The target was a DUF5655 domain-containing protein from Actinomycetes, possibly just one domain of the full protein. Its binding site spanned a set of strands, the neighbouring loops and a short helical patch, mixing exposed aromatic and aliphatic side chains with charged ones.

Target sequence: MDEGTGRSDTDVSPEEHFGGEPVAVGTWRAVHDVLAGLGPVQVRVSHSQVALRRASPRGAAVVYLWAPRRYLGARAAPVVVTVVLGRRDGSPRWKEVVHPSPRHWVHHLEVTDPAQVDAEVAAWLREAWGHAG

The starting design was a 64-residue minibinder: QYPYREAYRIDLSDNAYIYIVINEEYVLFFYIKESDGDDYIEDYERVPTRNPEKALEVAKEFLQ

Co-folded model of the target and the binder:
């Protein structure tokens, strides 16, 4: 019995979730490296996405990664980085921003090259880390 | 500019709801729980349909 696992969790790795797609795998690793430098990270893979959460009793989601091609076909970006902030960020880099609850704004960044996880993205990830605290 | 067209909220209990967003490309749903003046994204899923009733069906399966 798998106790403590959230609903929709799977046993697959992030790399398996992305089917080994190089941009998605590279992006996942770049994002994970940024967050792991801040503190313990819990990784949860669901049917639709990879969630990176703070590994704490209240561990809130910091960022999600998912594959638009599973939904939109081969022309879509290979991966999206979804960043949870406590504010709406105005950057034109966001494909979509959603406000599902009073304290969370969910920001979608299309990524076509892992190098796009740059200093600006790292700063957003650090902000999201603090928001999740 | 938001790409989404419409949003729905479906209350599950006094302190939990599903927030559904339908955009041009897919449907998002968020399972939100509220506690002690705070709110949490308990689950976040995406459905390859633009039909909110189908999205809700998927959400109900995950929540059971």
């Amino acid at each position: 019995m798998d106790e403590g696992t959230g609903r929709s969790d799977t046993d697959v790795s992030p790399e398996e979730h992305f089917g080994g797609e190089p941009v998605a795998v590279g992006t996942w690793r770049a994002v994970h490296d940024v967050l792991a430098g801040l503190g313990p990270v819990q990784v949860r893979v669901s049917h639709s996405q990879v969630a990176l959460r703070r590994a704490s009793p209240r561990g809130a989601a910091v960022v999600y990664l998912w594959a638009p091609r599973r939904y939109l076909g081969a022309r879509a970006a290979p991966v999206v980085v979804t960043v949870v902030l406590g504010r709406r960020d105005g950057s034109p880099r966001w494909k979509e921003v959603v406000h599902p609850s009073p304290r969370h704004w969910v920001h979608h960044l299309e990524v076509t090259d892992p190098a796009q996880v740059d200093a600006e993205v790292a700063a957003w990830l650090r902000e999201a880390w603090g928001h999740a605290g | 500019q938001y790409p989404y067209r419409e949003a729905y909220r479906i209350d599950l209990s006094d302190n939990a709801y599903i927030y559904i967003v339908i955009n041009e490309e897919y449907v998002l749903f968020f399972y939100i729980k509220e506690s002690d003046g705070d709110d949490y994204i308990e689950d976040y899923e995406r459905v390859p349909t633009r039909n909110p009733e189908k999205a809700l069906e998927v959400a109900k399966e995950f929540l059971q």

All the complexes were computer models, so the binding outcomes were predictions, not measurements. Each design mutated the parent sequence, meaning the best binder so far, and was compared with it.

With Y19W/I41T, predicted binding came out far weaker than for the parent sequence. Binder Y19, on the second strand, had rested against target P100, and I41, on the fourth, against target H104. The mutant could not be placed reliably on the target. A bulkier ring or a smaller, more polar side chain could each have spoiled the fit.

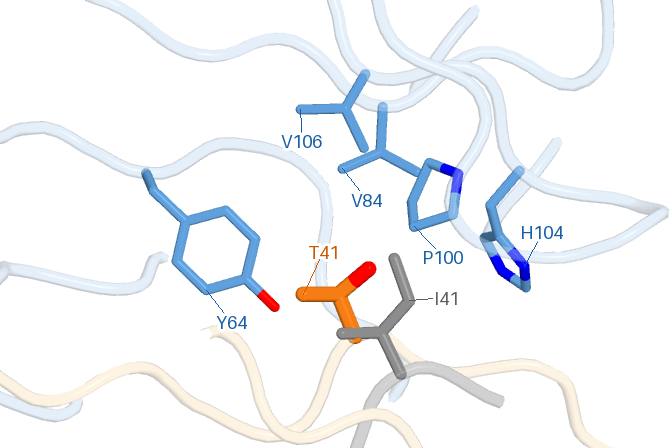
I41T near target V84, H104 and V106, with the old side chain in gray, the new one in orange and target residues in blue. Dashes in these pictures mark polar contacts in a single prediction; the text counts only contacts that most of the models share.

F30A/D39E was also predicted to bind far more weakly, and gave no trustworthy complex. F30, on the binder's third strand, had covered target V98, P100 and V106, while D39, on the fourth, hydrogen-bonded to the target's S101–H104 loop. Alanine removes a hydrophobic ring and glutamate moves the carboxylate outward, so either may have been responsible.

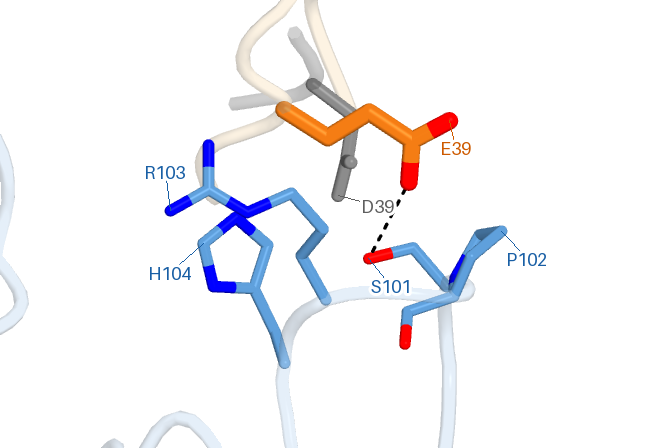
D39E beside target S101, P102, R103 and H104.

Y19R/I41V pushed predicted binding sharply downward, again leaving the binder's placement uncertain. Arginine brought a flexible, charged side chain to the position facing target P100, and valine shortened the one facing target H104. Their effects could not be separated.

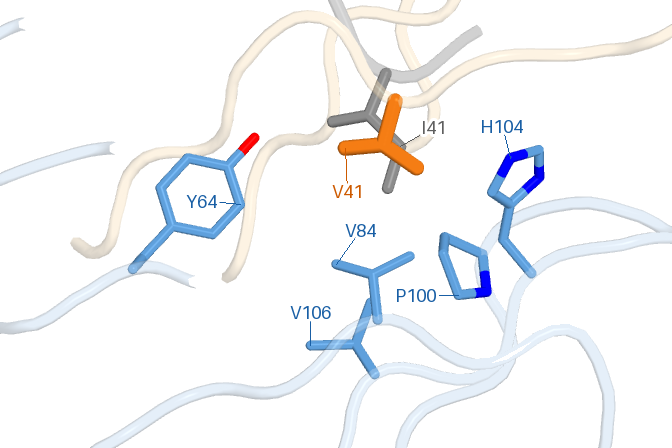
I41V near target V84, H104 and V106.

In terms of predicted binding, Y4F/Y19F left the binder on par with the parent sequence. Y4, in the binder's opening loop, had only grazed target E96 and V97, and F4 made no lasting contact. F19 still lay against target P100, suggesting that the ring mattered more there than the hydroxyl.

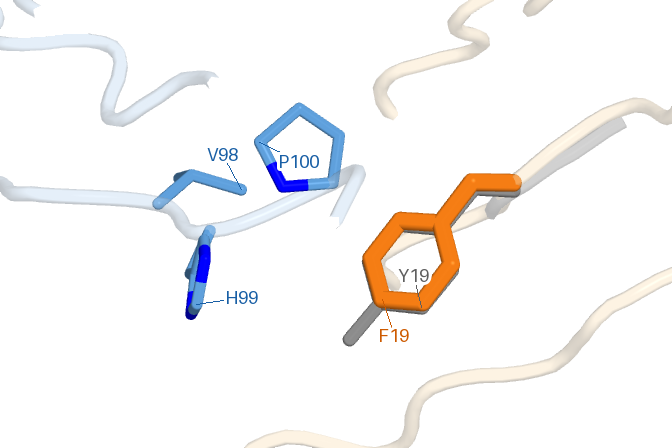
Y19F beside target V98, H99 and P100.

With D38L, modelled binding came out stronger than for the parent sequence. This fourth-strand residue traded a salt bridge to target R103 for nonpolar contact with the same arginine, while binder N23 and Y26 lost hydrogen bonds to target E96. Exposed salt bridges often gain little because water competes for both charges, so covering the arginine's hydrocarbon stem may have been worth more. D38L was carried forward.

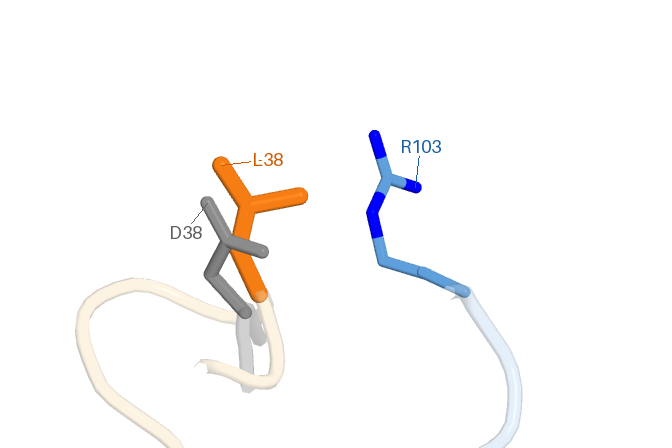
D38L next to target R103.

Against that new parent sequence, Y40E/D43G/E45Y, all on the fourth strand, was predicted to bind far more strongly. Y40 had merely brushed target H104, whereas E40 formed salt bridges with target R58 and R103. G43 gave up a faint contact with target S8, and Y45 leaned on target S48 where glutamate had hydrogen-bonded to S46 and S48. Elsewhere, binder L28 reached target H108, Q1 bonded to the target's W94 backbone and Y26 regained its bond to target E96. An acid between two arginines was the most appealing explanation, though it was not tested alone. All three mutations were kept.

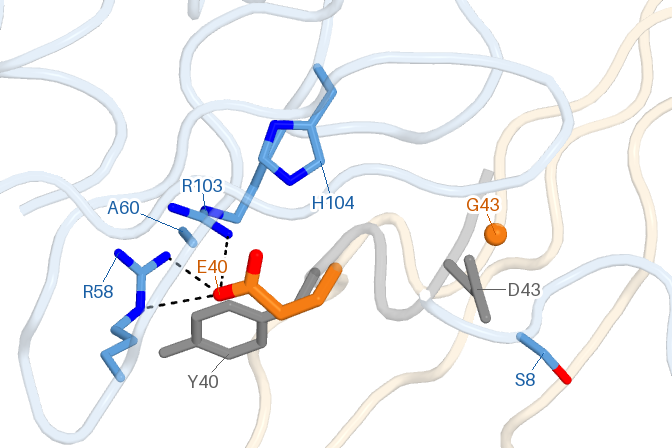
Y40E and D43G with target S8, R58, R103 and H104.

E25P/Y26H/Y45L sent predicted binding steeply down. Binder E25, in a loop, had touched target L72, and Y26, on the third strand, had lain against target W66 and L72 while bonding to E96. Their replacements only skimmed L72, and L45 hardly reached target S48. Losing cover over the W66/L72 patch plausibly contributed, and proline may also have strained the loop.

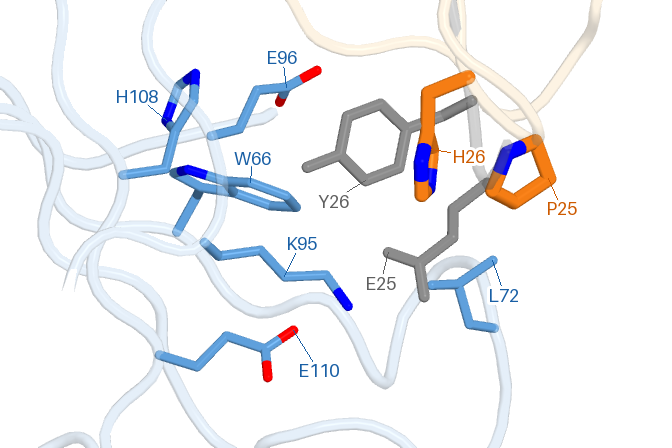
Y26H and E25P near target W66, L72, K95 and E96.

Y19I/Y44F/R46D made the binder inferior to the parent sequence in predicted binding. I19 kept target P100 but lost H99. On the fourth strand, F44 stayed against target Y64 and T82 but lacked the tyrosine's hydrogen bonds to target W66, T82 and H108. Nearby, R46 had bonded to target S48 and Q49 and lain along W66 and Y71, of which D46 retained only W66. The binder also shifted, gaining backbone bonds to target E96, so no single cause stood out.

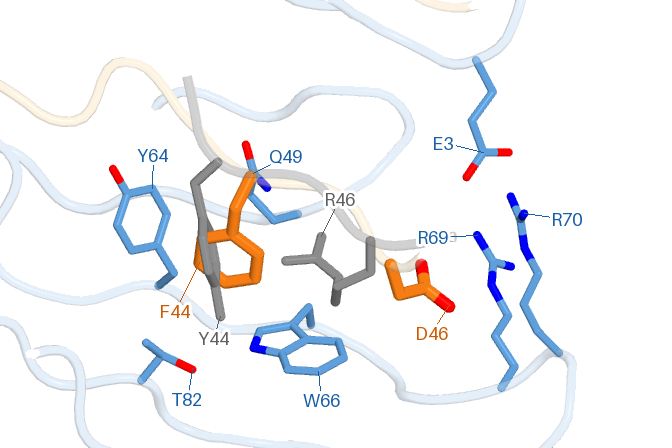
Y44F and R46D among target Q49, Y64, W66 and T82.

With R46L alone, computed binding came out far weaker. Leucine still touched target W66 and Y71, but could not reproduce arginine's hydrogen bonds to target Q49 and the S48 backbone. Binder Y44 also lost its bonds to target T82 and H108. Hydrophobic contact was apparently not enough at a position where arginine could both lie along aromatic rings and donate hydrogen bonds.

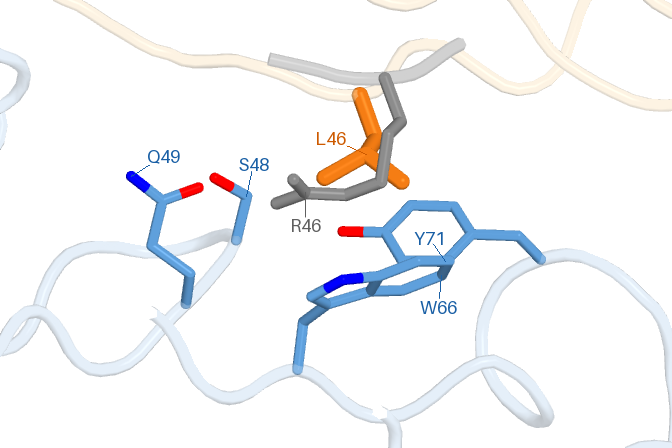
R46L with target S48, Q49, W66 and Y71.

E61Q/F62A and the parent sequence were about equivalent in predicted binding. Both positions sat in the binder's helix and had no sustained contact with the target before or after. Binder Y26 lost its bond to target E96, and Y45 its contact with target S48, at no evident cost.

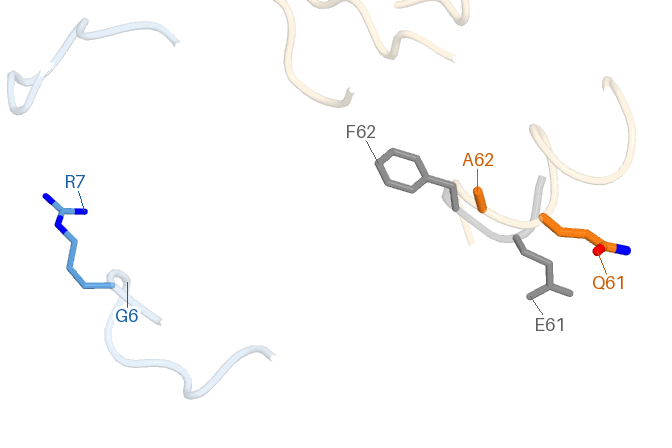
F62A and E61Q with target G6 and R7.

Y19D/F30L drove predicted binding far downward, and no dependable complex emerged. The binder lost both the ring against target H99 and P100 and the ring over target V98, P100 and V106. Aspartate is a poor match for a nonpolar surface, and leucine may have covered it less fully than phenylalanine.

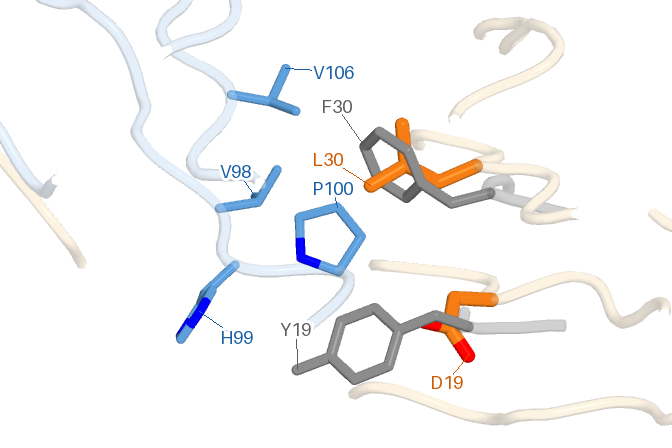
F30L and Y19D facing target V98, H99, P100 and V106.

Y4H/L28F/F30A was expected to bind far worse than the parent sequence, and it too lacked a reliable placement. Y4 had held no steady contact, but L28, on the third strand, had touched target H108. The larger F28 evidently did not make up for removing F30 from the hydrophobic patch, and may have added crowding of its own.

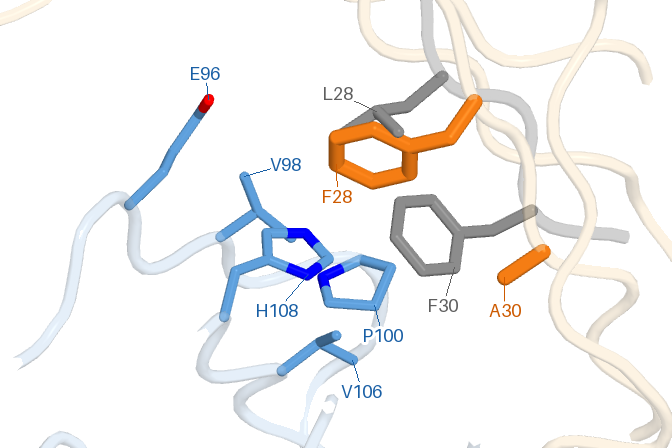
L28F and F30A near target V98, P100, V106 and H108.

With E40R/Y44E, predicted binding came out far weaker. R40 gave up the salt bridges to target R58 and R103, bonding instead to the R58 backbone and bringing its positive charge near target R53. E44 made only glancing contacts where tyrosine had nestled against target Y64 and T82 and bonded to W66, T82 and H108. Both the charge reversal and the lost ring looked costly.

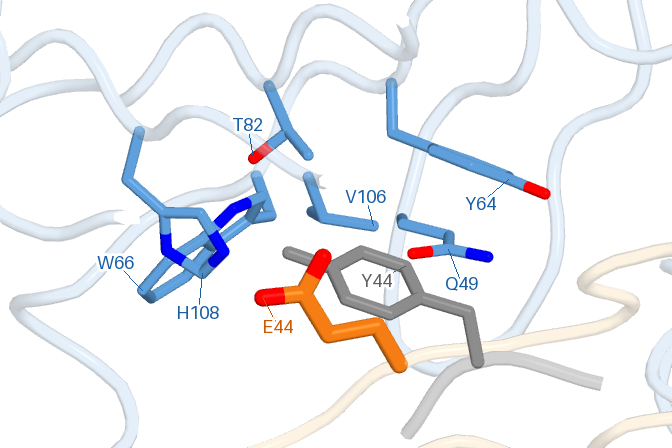
Y44E among target Y64, W66, T82 and H108.

N23P/I32V/R46V was likewise far weaker than the parent sequence in the models. P23, in a binder loop, still touched target E96 but lost asparagine's hydrogen bond to it, while V32, on the third strand, kept its contact with target S101. V46 reached target W66 and Y71 without bonding to S48 or Q49. That echoed R46L, so position 46 could have accounted for much of the loss.

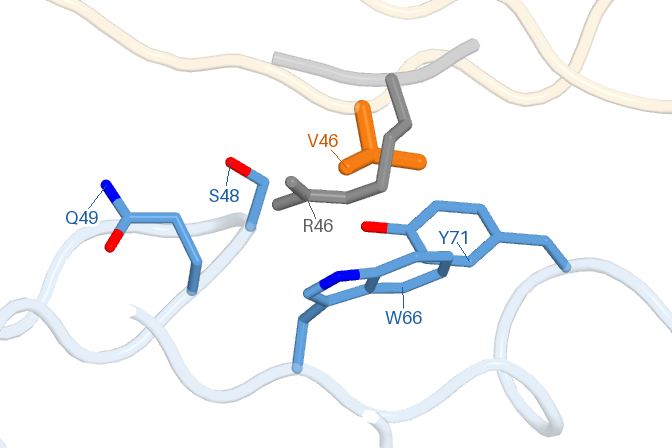
R46V with target S48, Q49, W66 and Y71.

Y45E/P48A pushed predicted binding upward. Restoring the original glutamate at 45 brought back a hydrogen bond to target S48, and A48, further along the fourth strand, touched target Y71 as proline had. Binder Y26 and R50 gained contacts with Y71, and binder R5 formed a salt bridge with target E96 as Y26 lost its bond there. Removing proline may have let the strand settle closer, but neither mutation was isolated. Both entered the parent sequence.

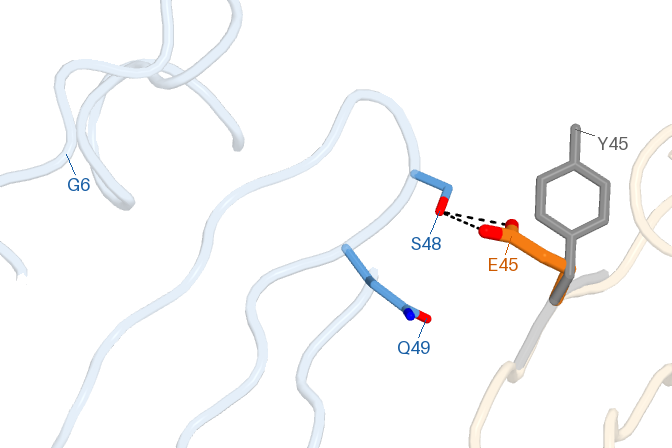
Y45E beside target S48 and Q49.

Q1N left the binder on par with this parent sequence in predicted binding. At the tip of the opening loop, a fleeting contact with target W94 and K95 became a backbone-to-backbone hydrogen bond with K95. A bond at a mobile chain end probably added little, and the mutation was not kept.

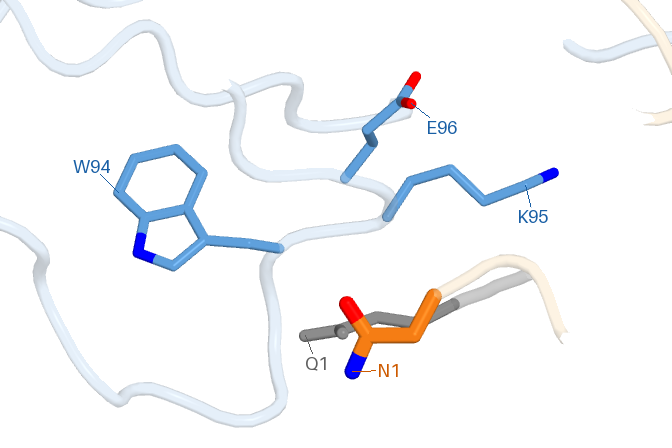
Q1N near target W94, K95 and E96.

With Y19F/E40Y/R46Q, modelled binding came out far weaker. F19 held target P100 but lost V98, and Y40 only grazed the target arginines that glutamate had paired with. Q46 kept hydrogen bonds to the target's S48 backbone and Y71, but lost the bond to Q49 and the snug contact with Y71. Since Y19F had been tolerated earlier, positions 40 and 46 were the likelier causes.

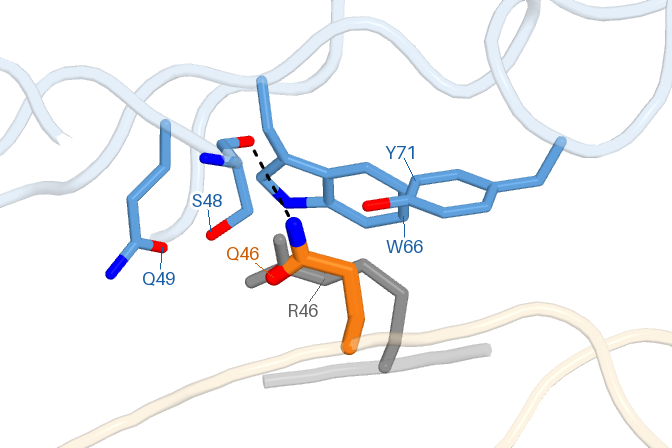
R46Q with target S48, Q49, W66 and Y71.

R5S/Y19F was roughly equivalent to the parent sequence in predicted binding. In the opening loop, S5 surrendered arginine's salt bridge to target E96 and its bond to the V97 backbone, but also removed a positive charge near target R88, so the effects may have cancelled. F19 stayed on target P100 and touched H99 in place of V98.

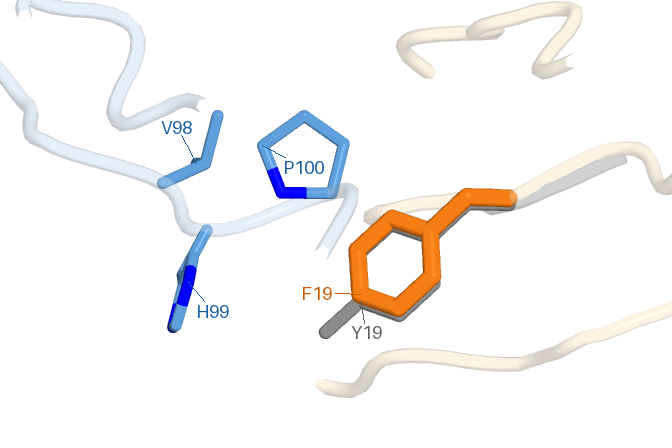
Y19F against target V98, H99 and P100.

Y19F/E42D/A59V moved predicted binding far downward. F19 kept target P100 and lost V98, while binder V21 and L28 slipped off target V98 and H108. Neither position 42, on the fourth strand, nor 59, in the helix, had steady target contact before or after, so the contacts did not readily explain so large a drop. A disturbance of the binder's own fold was one possibility.

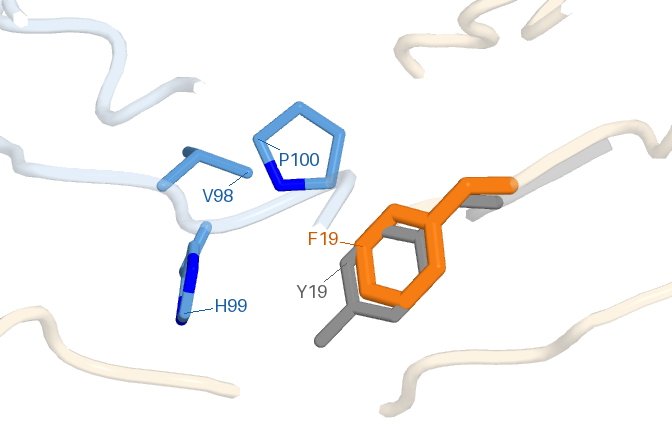
Y19F near target V98, H99 and P100.

The best design overall came from the Y45E/P48A step and differed from the start by D38L/Y40E/D43G/P48A. It was predicted to bind far better than the starting design, with a confidently modelled interface.

Final sequence: QYPYREAYRIDLSDNAYIYIVINEEYVLFFYIKESDGLDEIEGYERVATRNPEKALEVAKEFLQ

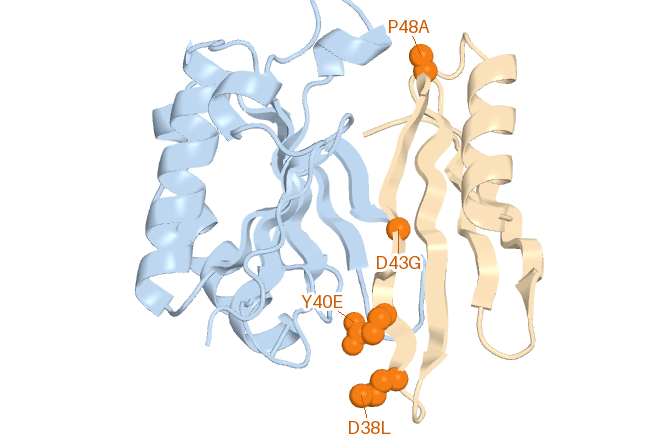
The whole final complex, with the target in pale blue, the binder in pale orange and side chains that differ from the start as orange spheres.

The predictions favored aromatic cover for the target's hydrophobic patches: tyrosine or phenylalanine at binder position 19 and phenylalanine at 30 around target V98 and P100, and tyrosine at 26 against target W66 and L72. Along the fourth strand, they favored leucine at 38 against target R103, an acid at 40 between target R58 and R103, and tyrosine at 44, with its ring against target Y64 and its hydroxyl available for hydrogen bonds. Arginine at 46 suited the target's mix of aromatic W66 and Y71 with polar S48 and Q49. Binder D39 and I41 held the target's S101–H104 loop and looked worth keeping.

The clearest thing to avoid was a purely hydrophobic replacement for binder R46. Designs that shrank F30, charged position 19 or 44, or removed the acid at 40 also fared badly in the models, though always alongside other mutations. Extra contacts at the binder's N-terminus offered little predicted benefit, and positions away from the interface could not be assumed safe to change.